The surface in question lies on a DUF3365 domain-containing protein from a Flavobacteriales bacterium. A largely helical stretch offers a tryptophan, small side chains and accessible backbone, while nearby strands and loops add leucines and a proline.

Target sequence: MRHWMISFVLVGFASCTATAPLDETAALEKGKRITSATFQALSARLSAAMQAGGPARAVEYCSLNALPLVDSISVAEGVHIKRTSDRLRAVHDSPDADEKRALQVMLDQWAQGNAGTVLSDVRMLGDSVAYYQPILIASPTCLKCHGTAGLDLDSNAFAVITQHYPEDAATGYALGELRGMWSIRWKN

Starting antibody Fv: VH: QVQLQESGGGLVQPRGSLKLSCAASGFTFSKYAMNWVRQAPGKGLEWVARIVNKKYNYATYYADSVRDRFTISRDDSQSMLYLQMNNLKTEDTGIYYCVRLDNTGTLDYWGQGTTLTVSS VL: DIQLTQSPSSLAVSAGEKVTMNCKSSQNVLSDDLGINFLAWYRQKPGQSPKLLIYWASNRESGVPDRFTGSGSGTDFTLTISSVQAEDLAVYYCKQSFDGTTFGGGTKLEIK

This is the structural model for those sequences.
């Protein structure tokens, strides 16, 4: 009787305190691990597509396969993974209200020339953890698909982009621009 | 092909005022943050001011040594950068460079400079 | 504020020799989240404006000869010129863009 009542009361109070404290260090480590694993999986397949048929093949691969790959990793990790931006290639990556706010803070800090203040961030959204990590155009290779037509954007890749992403806003980037961010969410 | 041409330097007495101009060409001026950097005679480089582009509401930033005395501004329709300098001091003497901020966070293109001398 | 200390303040070498110069930052200029050191190197030849040589500690700007190599991370950075040429007579500046914008005091390179 008394052991049952004590356990029931503790469980009840635990249920009423669903806002358990966020362990920021652990959440940052989990977010960084998952983004690294997802990036490596995508990059491996993009490298294979690049080797098989150049930037055009890589864009075609992404148009057909990137979302299923990201979704399979999301299921395996028990999280929701998105790559979002203010300049989208794919509509399904559209930012929600909190993602828009976080992204705007990163963009503002980047524009100021205060690169050290553009950090991965983690916060609670209700009973979920939201992890955000910036994505930079960090390599000239990125510009073969995100660069400027007539300069560094591959012409065959541009044709594929136009065909598969008629609403694309993700060209015209330069090396060093903030492309967007990873957005990863899980229940705390 | 990127060109930045400063003008408006000269000799000014202490507490005087002067406005520097920079004409830009060979790139889409309105997409870049722009800077002023100065160099006192025989000395090193000192960043002075920055103005970002329209996307970031033309926000401005100043070195502590010039805050409240200098005003950076731009005219995107004419591809012009300006530096209004008020209450000038002898330590403001130097060459003033108009400089473009690259997306890598670096100052990638520099003008030839215009010389300001503040002397009584 | 982040301060950059360059050493040596000046040096003289013969053409064809290897030159190494250092830049030390008072604070870490590596962004762990971006994996980038926000440190650049500039060359200023006599009577000329500065010219960008190296960005992100180790990336050569377009048109910069292979003899220029940037290295280091965090707080300690090095510019190396593998075989100095007469046109390399200049003052060399490091600059950080991690928090604001600051330049080192410069290293003057002379050719004997």
């Amino acid at each position: 009787m008394r052991h049952w009542m004590i356990s029931f009361v503790l469980v009840g109070f635990a249920s009423c305190t669903a806002t358990a404290p966020l362990d920021e260090t652990a959440a940052l480590e989990k977010g960084k691990r998952i983004t690294s694993a997802t990036f490596q999986a995508l990059s491996a397949r993009l490298s294979a597509a690049m080797q098989a048929g150049g930037p055009a093949r890589a864009v075609e691969y992404c148009s057909l396969n990137a979302l299923p790959l990201v979704d399979s990793i999301s299921v395996a990790e028990g999280v929701h993974i998105k790559r979002t931006s203010d300049r989208l290639r794919a509509v399904h990556d559209s930012p929600d209200a909190d993602e828009k706010r976080a992204l705007q803070v990163m963009l503002d800090q980047w524009a100021q020339g205060n690169a050290g203040t553009v950090l991965s961030d983690v916060r609670m959204l209700g009973d979920s953890v939201a992890y955000y990590q910036p994505i930079l155009i960090a390599s000239p290779t990125c510009l073969k698909c995100h660069g400027t037509a007539g300069l560094d954007l591959d012409s065959n890749a541009f044709a594929v982009i136009t065909q598969h992403y008629p609403e694309d806003a993700a060209t015209g980037y330069a090396l060093g621009e903030l492309r967007g961010m990873w957005s990863i969410r899980w229940k705390n | 092909q990127v060109q930045l041409q400063e003008s408006g330097g000269g000799l000014v007495q202490p507490r005087g005022s002067l406005k520097l101009s920079c004409a830009a060409s060979g790139f889409t001026f309105s997409k870049y943050a722009m800077n002023w950097v100065r160099q006192a005679p025989g000395k090193g480089l000192e960043w002075v001011a920055r103005i970002v582009n329209k996307k970031y509401n033309y926000a401005t930033y100043y070195a502590d040594s010039v805050r409240d005395r200098f005003t950076i501004s731009r005219d995107d329709s004419q591809s012009m950068l300006y530096l209004q300098m008020n209450n000038l001091k002898t330590e403001d003497t130097g060459i003033y460079y108009c400089v473009r901020l690259d997306n890598t966070g670096t100052l990638d293109y520099w003008g030839q400079g215009t010389t300001l001398t503040v002397s009584s | 504020d982040i301060q950059l200390t360059q050493s040596p303040s000046s040096l003289a070498v013969s053409a064809g020799e290897k030159v190494t110069m250092n830049c030390k930052s008072s604070q870490n200029v590596l962004s762990d989240d971006l994996g980038i050191n926000f440190l650049a190197w500039y060359r200023q030849k006599p009577g000329q404006s500065p010219k960008l040589l190296i960005y992100w500690a180790s990336n050569r700007e377009s048109g910069v000869p292979d003899r220029f190599t940037g290295s280091g991370s965090g707080t300690d950075f090095t510019l190396t010129i593998s075989s100095v040429q007469a046109e390399d007579l200049a003052v060399y500046y490091c600059k950080q863009s991690f928090d604001g914008t600051t330049f080192g005091g410069g290293t003057k390179l002379e050719i004997k």

Numbering is sequential along each chain. Binder residues are marked heavy or light, and all others belong to the target. Every structure and change in binding described here is computed, not measured.

## Variant 1

Is predicted binding impaired by heavy D102S + heavy T104S + light S97L + light F98G? The starting design has no reliable placement on the target, so the old residues' contacts are unknown.

Prediction: Yes, impaired. These swaps remove a charge from CDR-H3 and a ring from CDR-L3, but placement stays uncertain, leaving no structural explanation.

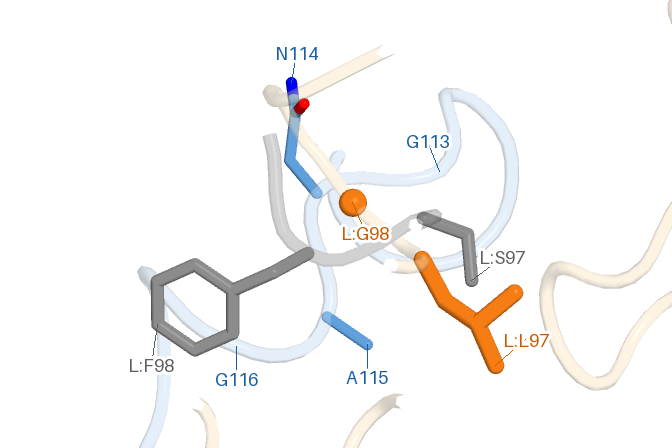
Light F98G + light S97L near target Gly113 to Gly116, with old side chains gray, new ones orange and target residues blue. Here and below, any dashes link polar atoms that lie close in one sampled model; the text goes by what most predictions agree on, which may be fewer bonds.

## Variant 2

Is heavy V52R + light D33Y, at CDR-H2 and CDR-L1 positions with no known partners, bad news for modelled binding?

Prediction: Yes, binding suffers. Both swaps make the binder more positive, but without a dependable pose the cause is unclear.

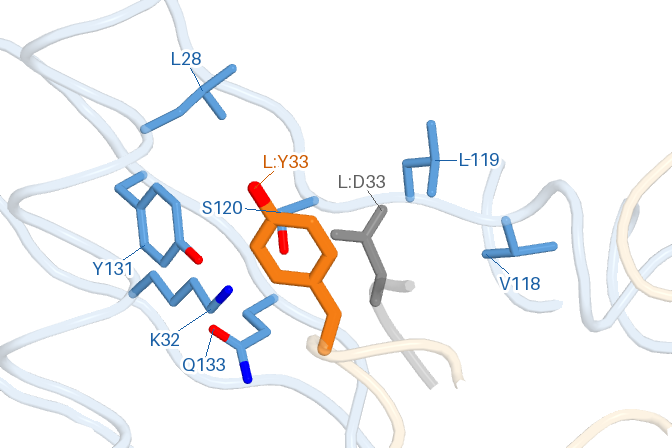
Light D33Y near target Lys32, Val118 and Ser120.

## Variant 3

Heavy T104Y + light D33E + light L34Y, again replacing residues with unknown contacts, would impair predicted recognition. True?

Prediction: True, recognition would be impaired. Added aromatic rings and a longer acid bring no settled interface to interpret.

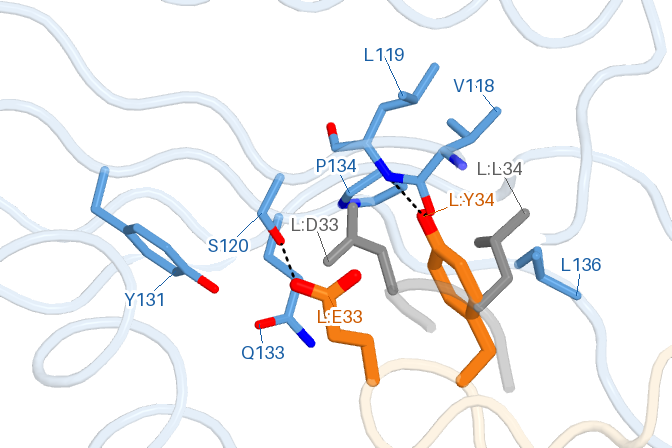
Light D33E + light L34Y near target Ser120, Pro134 and Leu136.

## Variant 4

Does heavy R50I + heavy Y56Q improve predicted binding? Neither CDR-H2 residue has an established partner.

Prediction: No, it makes binding worse. The loop gives up a positive charge and a ring, and its position remains unresolved.

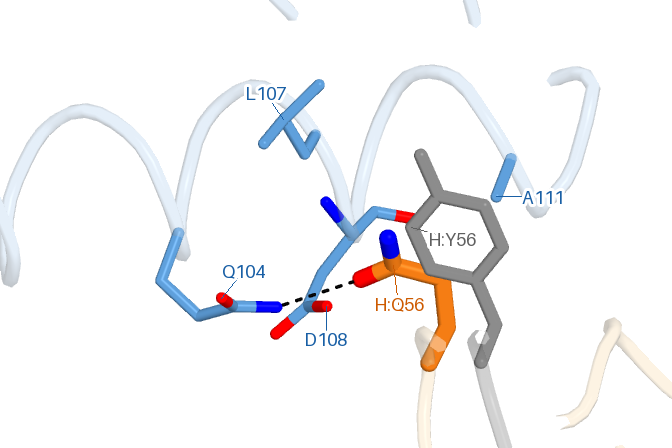
Heavy Y56Q near target Leu107, Asp108 and Ala111.

## Variant 5

Does heavy R50Y + light I36S + light W56N + light F98S compromise modelled binding? The old contacts are again unknown.

Prediction: Yes, binding is compromised. Stripping hydrophobic surface from the light loops may hurt, though no trustworthy pose supports this. The starting design remains the current lead.

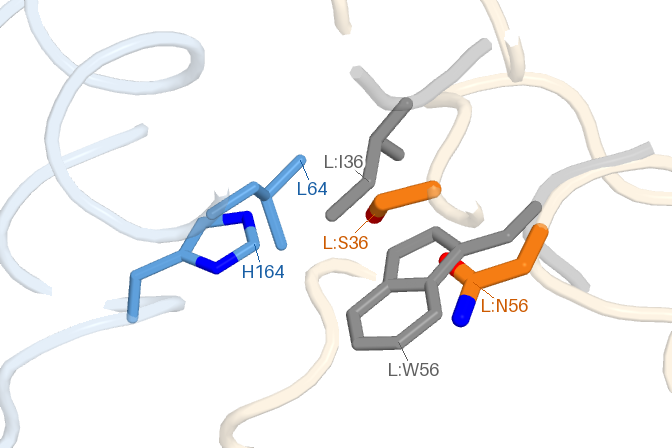
Light W56N + light I36S near target Leu64 and His164, with the old binder laid onto the new pose.

## Variant 6

Would heavy Y56I disrupt predicted binding? This CDR-H2 tyrosine has no assignable contacts.

Prediction: No, it greatly enhances binding, and this variant becomes the current lead. The binder now has a defined pose, with the isoleucine against Asp108, Ala111 and Gln112. A compact hydrophobic side chain plausibly helps this version of the loop settle on the helix.

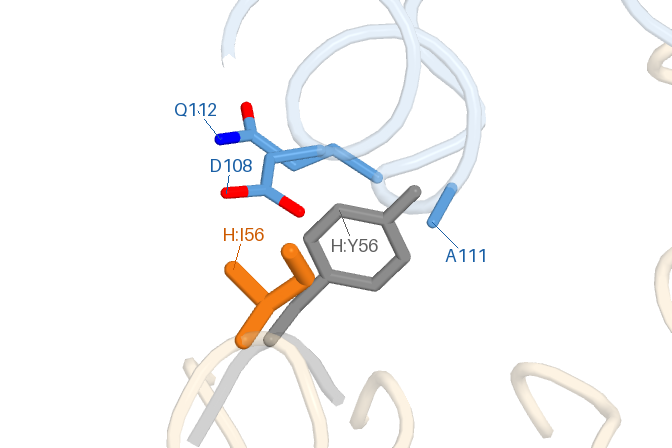
Heavy Y56I near target Asp108, Ala111 and Gln112, with the old binder laid onto the new pose.

## Variant 7

Is predicted binding impaired by heavy L101M + light D33N + light F98Y + light D99N? Heavy Leu101 grazes Gln112 and Gly113. Light Asp33 forms a salt bridge with Lys32 and hydrogen-bonds to Ser120, light Phe98 pairs backbones with Gly116, and light Asp99 brushes Asn114.

Prediction: Yes, severely. The pose becomes uncertain again. Neutralizing light Asp33 rules out its salt bridge, but no single swap can be blamed.

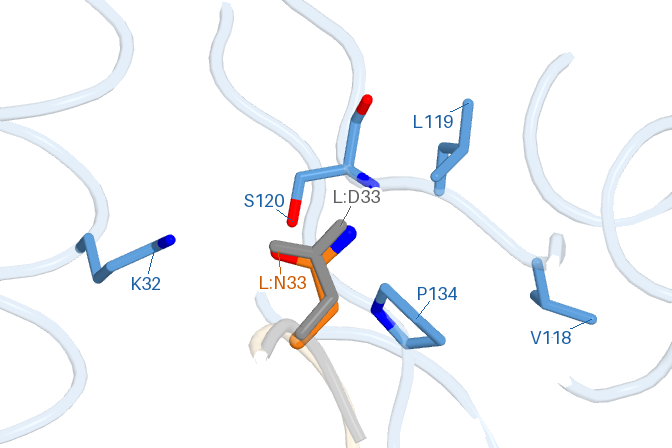
Light D33N near target Lys32, Ser120 and Pro134.

## Variant 8

Is heavy L101R + heavy G105Q + light L34F bad news for modelled binding? Heavy Leu101 skims Gln112 and Gly113, heavy Gly105 has no consistent partner, and light Leu34 rests on Trp110 and Pro134.

Prediction: No, good news: binding rises, and all three swaps carry forward. Heavy Arg101 hydrogen-bonds to the backbone of Ala111 and Gln112, while heavy Gln105 lies against Trp110 and bonds to its backbone. Light Phe34 keeps the leucine's partners and adds Val118, Leu136 and Leu178, though light Ile36 loosens from Leu136. Fuller hydrophobic coverage and the backbone bonds may both contribute.

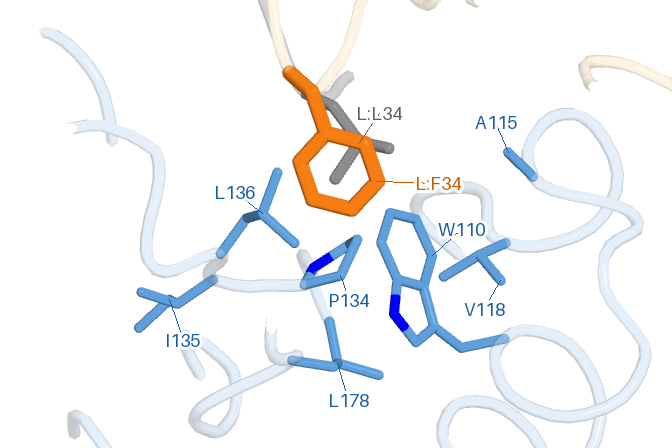
Light L34F among target Trp110, Val118, Pro134, Leu136 and Leu178.

## Variant 9

Light I36Y + light S97T would impair predicted recognition. True? Light Ile36 just reaches Leu136 and Ala138, and light Ser97 grazes Gly113 and Ala115.

Prediction: True, and by a wide margin. Light Tyr36 presses on Leu136 and Ala138, light Thr97 stays marginal, and heavy Val52 settles on Ala111, but light Trp56 loses Leu175. The bulky tyrosine may displace a more valuable neighbour.

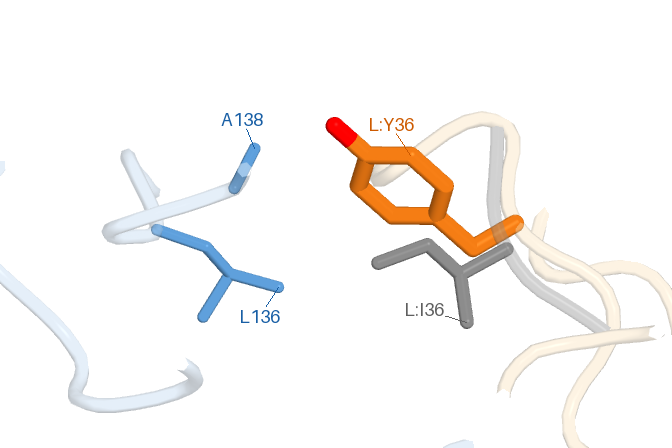
Light I36Y beside target Leu136 and Ala138.

## Variant 10

Does heavy V52L + heavy I56Y improve predicted binding? Heavy Val52 lightly touches Ala111 and Gln112, while heavy Ile56 sits on Asp108 and Ala111.

Prediction: Yes, and this becomes the current lead. Heavy Leu52 nestles against Ala111, and heavy Tyr56 covers Leu107, Asp108 and Ala111, although heavy Tyr61 loses its hydrogen bond to Gln112. Removing this same tyrosine helped earlier, so its value probably depends on the surrounding residues.

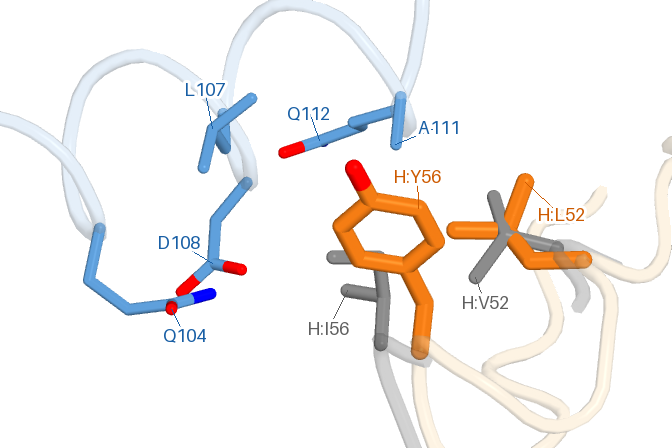
Heavy I56Y + heavy V52L along target Leu107, Asp108, Ala111 and Gln112.

## Variant 11

Does heavy D102A + heavy N103H + light D33N + light S97T compromise modelled binding? Heavy Asp102 has no lasting contact, and heavy Asn103 meets Gly176 and Glu177. Light Asp33 touches Leu119 and hydrogen-bonds to Ser120, while light Ser97 skims Gly113 and Ala115.

Prediction: It doesn't; it strengthens it, and all four swaps are kept. Heavy His103 adds Ala174, while heavy Ala102 stays unengaged. Light Asn33 still bonds to Ser120, though no longer to its backbone, and leans on Pro134. Light Thr97 pairs backbones with Ala115. These new contacts may together explain the gain. Both light swaps appeared in losing variants, suggesting that their companions or surroundings caused those losses.

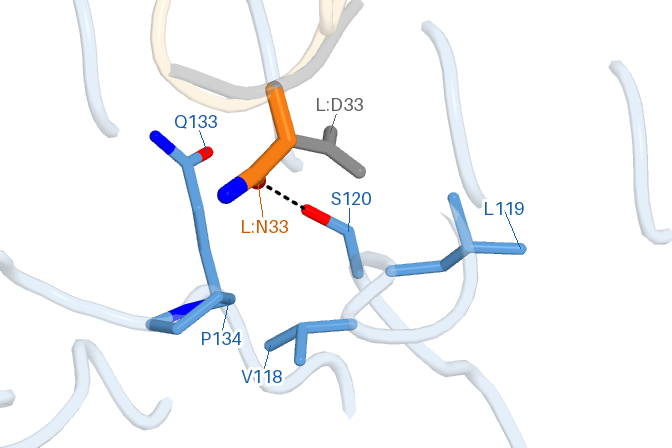
Light D33N near target Leu119, Ser120 and Pro134.

## Variant 12

Would light D99N disrupt predicted binding? The aspartate only brushes Asn114.

Prediction: No, binding looks undisturbed, and the current lead stands. Asparagine makes the same glancing contact, so charge seems unimportant here.

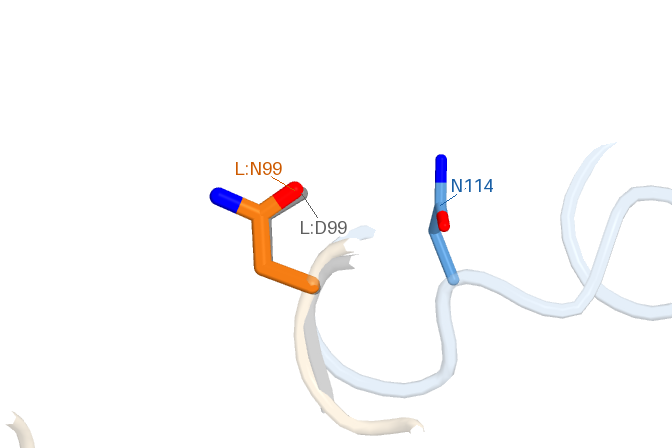
Light D99N beside target Asn114.

## Variant 13

Is predicted binding impaired by heavy R101N + heavy T104F + light Y55H? Heavy Arg101 bonds to the Ala111 backbone, while heavy Thr104 and light Tyr55, a framework residue, lie against Leu175.

Prediction: Yes, impaired. Heavy Asn101 loses steady contact, probably being too short. Heavy Phe104 and light His55 only graze Leu175, so poorer packing may also contribute.

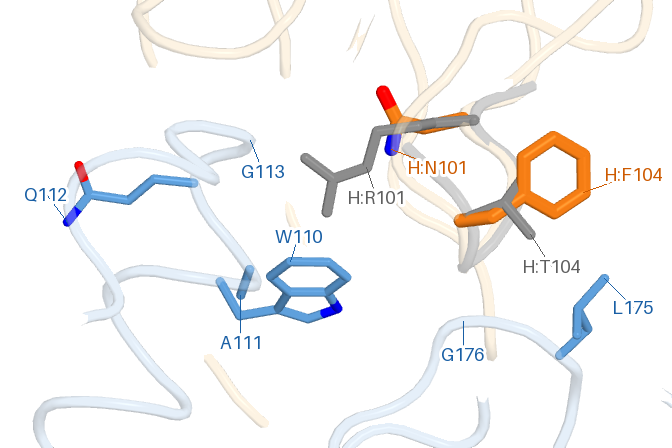
Heavy T104F + heavy R101N near target Trp110, Ala111 and Leu175.

## Variant 14

Is light D99N + light G100S bad news for modelled binding? Light Asp99 skims Asn114, to which the backbone of light Gly100 hydrogen-bonds.

Prediction: No, it's neutral news, and neither swap is kept. Both contacts persist, presumably because serine can supply the same backbone bond.

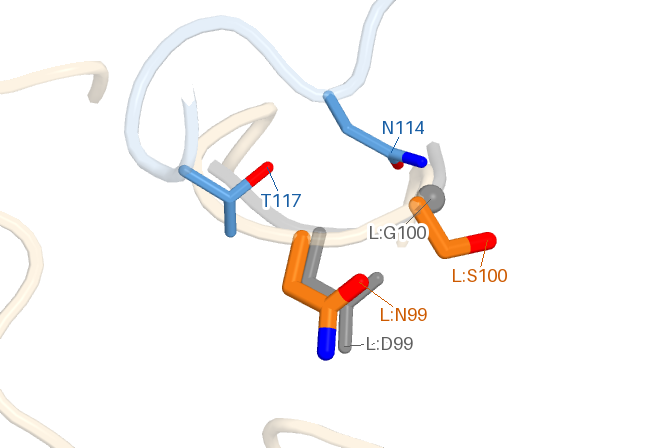
Light G100S + light D99N near target Asn114 and Thr117.

## Variant 15

Light D32E, at a CDR-L1 position with no stable target contact, would impair predicted recognition. True?

Prediction: Not true; recognition stays about steady. The longer acid also finds no partner, and the current lead is unchanged.

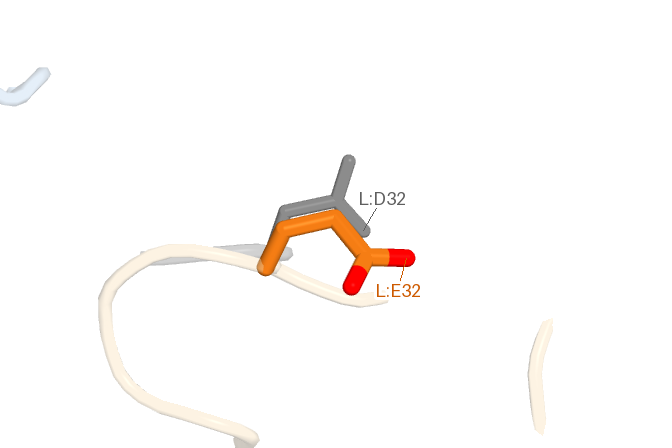
Light D32E, with no target residue close enough to draw.

## Variant 16

Does heavy Y56R + heavy T104F + light G100R improve predicted binding? Heavy Tyr56 covers Leu107, Asp108 and Ala111, heavy Thr104 meets Leu175, and light Gly100 bonds to Asn114.

Prediction: No, it makes binding far worse. Heavy Arg56 retains only Ala111, heavy Phe104 shifts to Trp110, light Arg100 loses the backbone bond, and light Trp56 leaves Leu136. The new side chains may unseat several loops together.

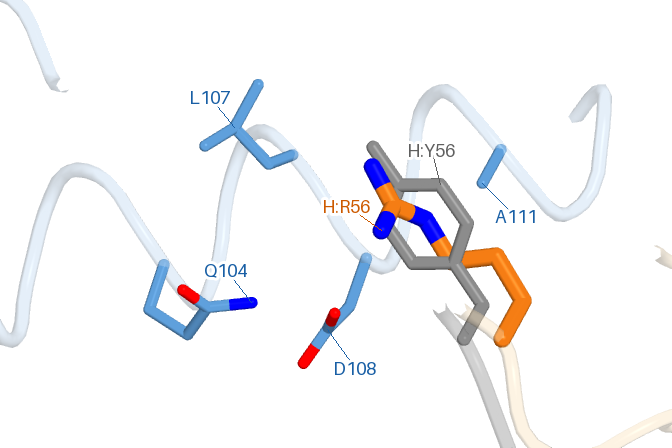
Heavy Y56R near target Leu107, Asp108 and Ala111.

## What the target wants

Variant 11 is the best design overall, with a confidently modelled interface and predicted binding far better than the start's. It carries heavy V52L + L101R + D102A + N103H + G105Q and light D33N + L34F + S97T.

Final sequence: VH: QVQLQESGGGLVQPRGSLKLSCAASGFTFSKYAMNWVRQAPGKGLEWVARILNKKYNYATYYADSVRDRFTISRDDSQSMLYLQMNNLKTEDTGIYYCVRRAHTQTLDYWGQGTTLTVSS VL: DIQLTQSPSSLAVSAGEKVTMNCKSSQNVLSDNFGINFLAWYRQKPGQSPKLLIYWASNRESGVPDRFTGSGSGTDFTLTISSVQAEDLAVYYCKQTFDGTTFGGGTKLEIK

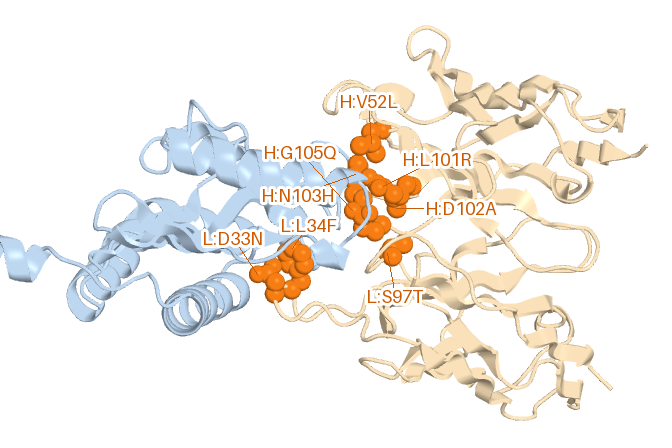
The final complex, with the target pale blue, the binder pale orange and side chains that differ from the start as orange spheres.

The predictions favor aromatic cover for the target's hydrophobic surface: light Phe34 and light Phe38 on Trp110, and light Tyr55 and light Trp56 on Leu175. Compact heavy Thr104 also meets Leu175, with heavy His103 along the same loop. On the helix, they favor hydrophobic packing from heavy Leu52 and heavy Tyr56, or isoleucine at the latter position, depending on context.

The favored polar contacts mostly seek target backbone. Long hydrogen-bonding side chains at heavy Arg50, Arg101 and Gln105 reach target Trp110 to Gln112, while the backbone of light Thr97, Phe98 and Gly100 engages target Asn114 to Gly116. Light Asn33 bonds to Ser120, and heavy Lys55 forms a salt bridge with Asp86.

Conservative swaps at light 32 and 99, and serine at light 100, look neutral. The predictions discourage added bulk at light 36, light 100 and heavy 104, glutamine or arginine at heavy 56, a short polar residue at heavy 101, and replacing heavy Arg50 or light Phe98. Those warnings come from combined swaps, so each remains an inference.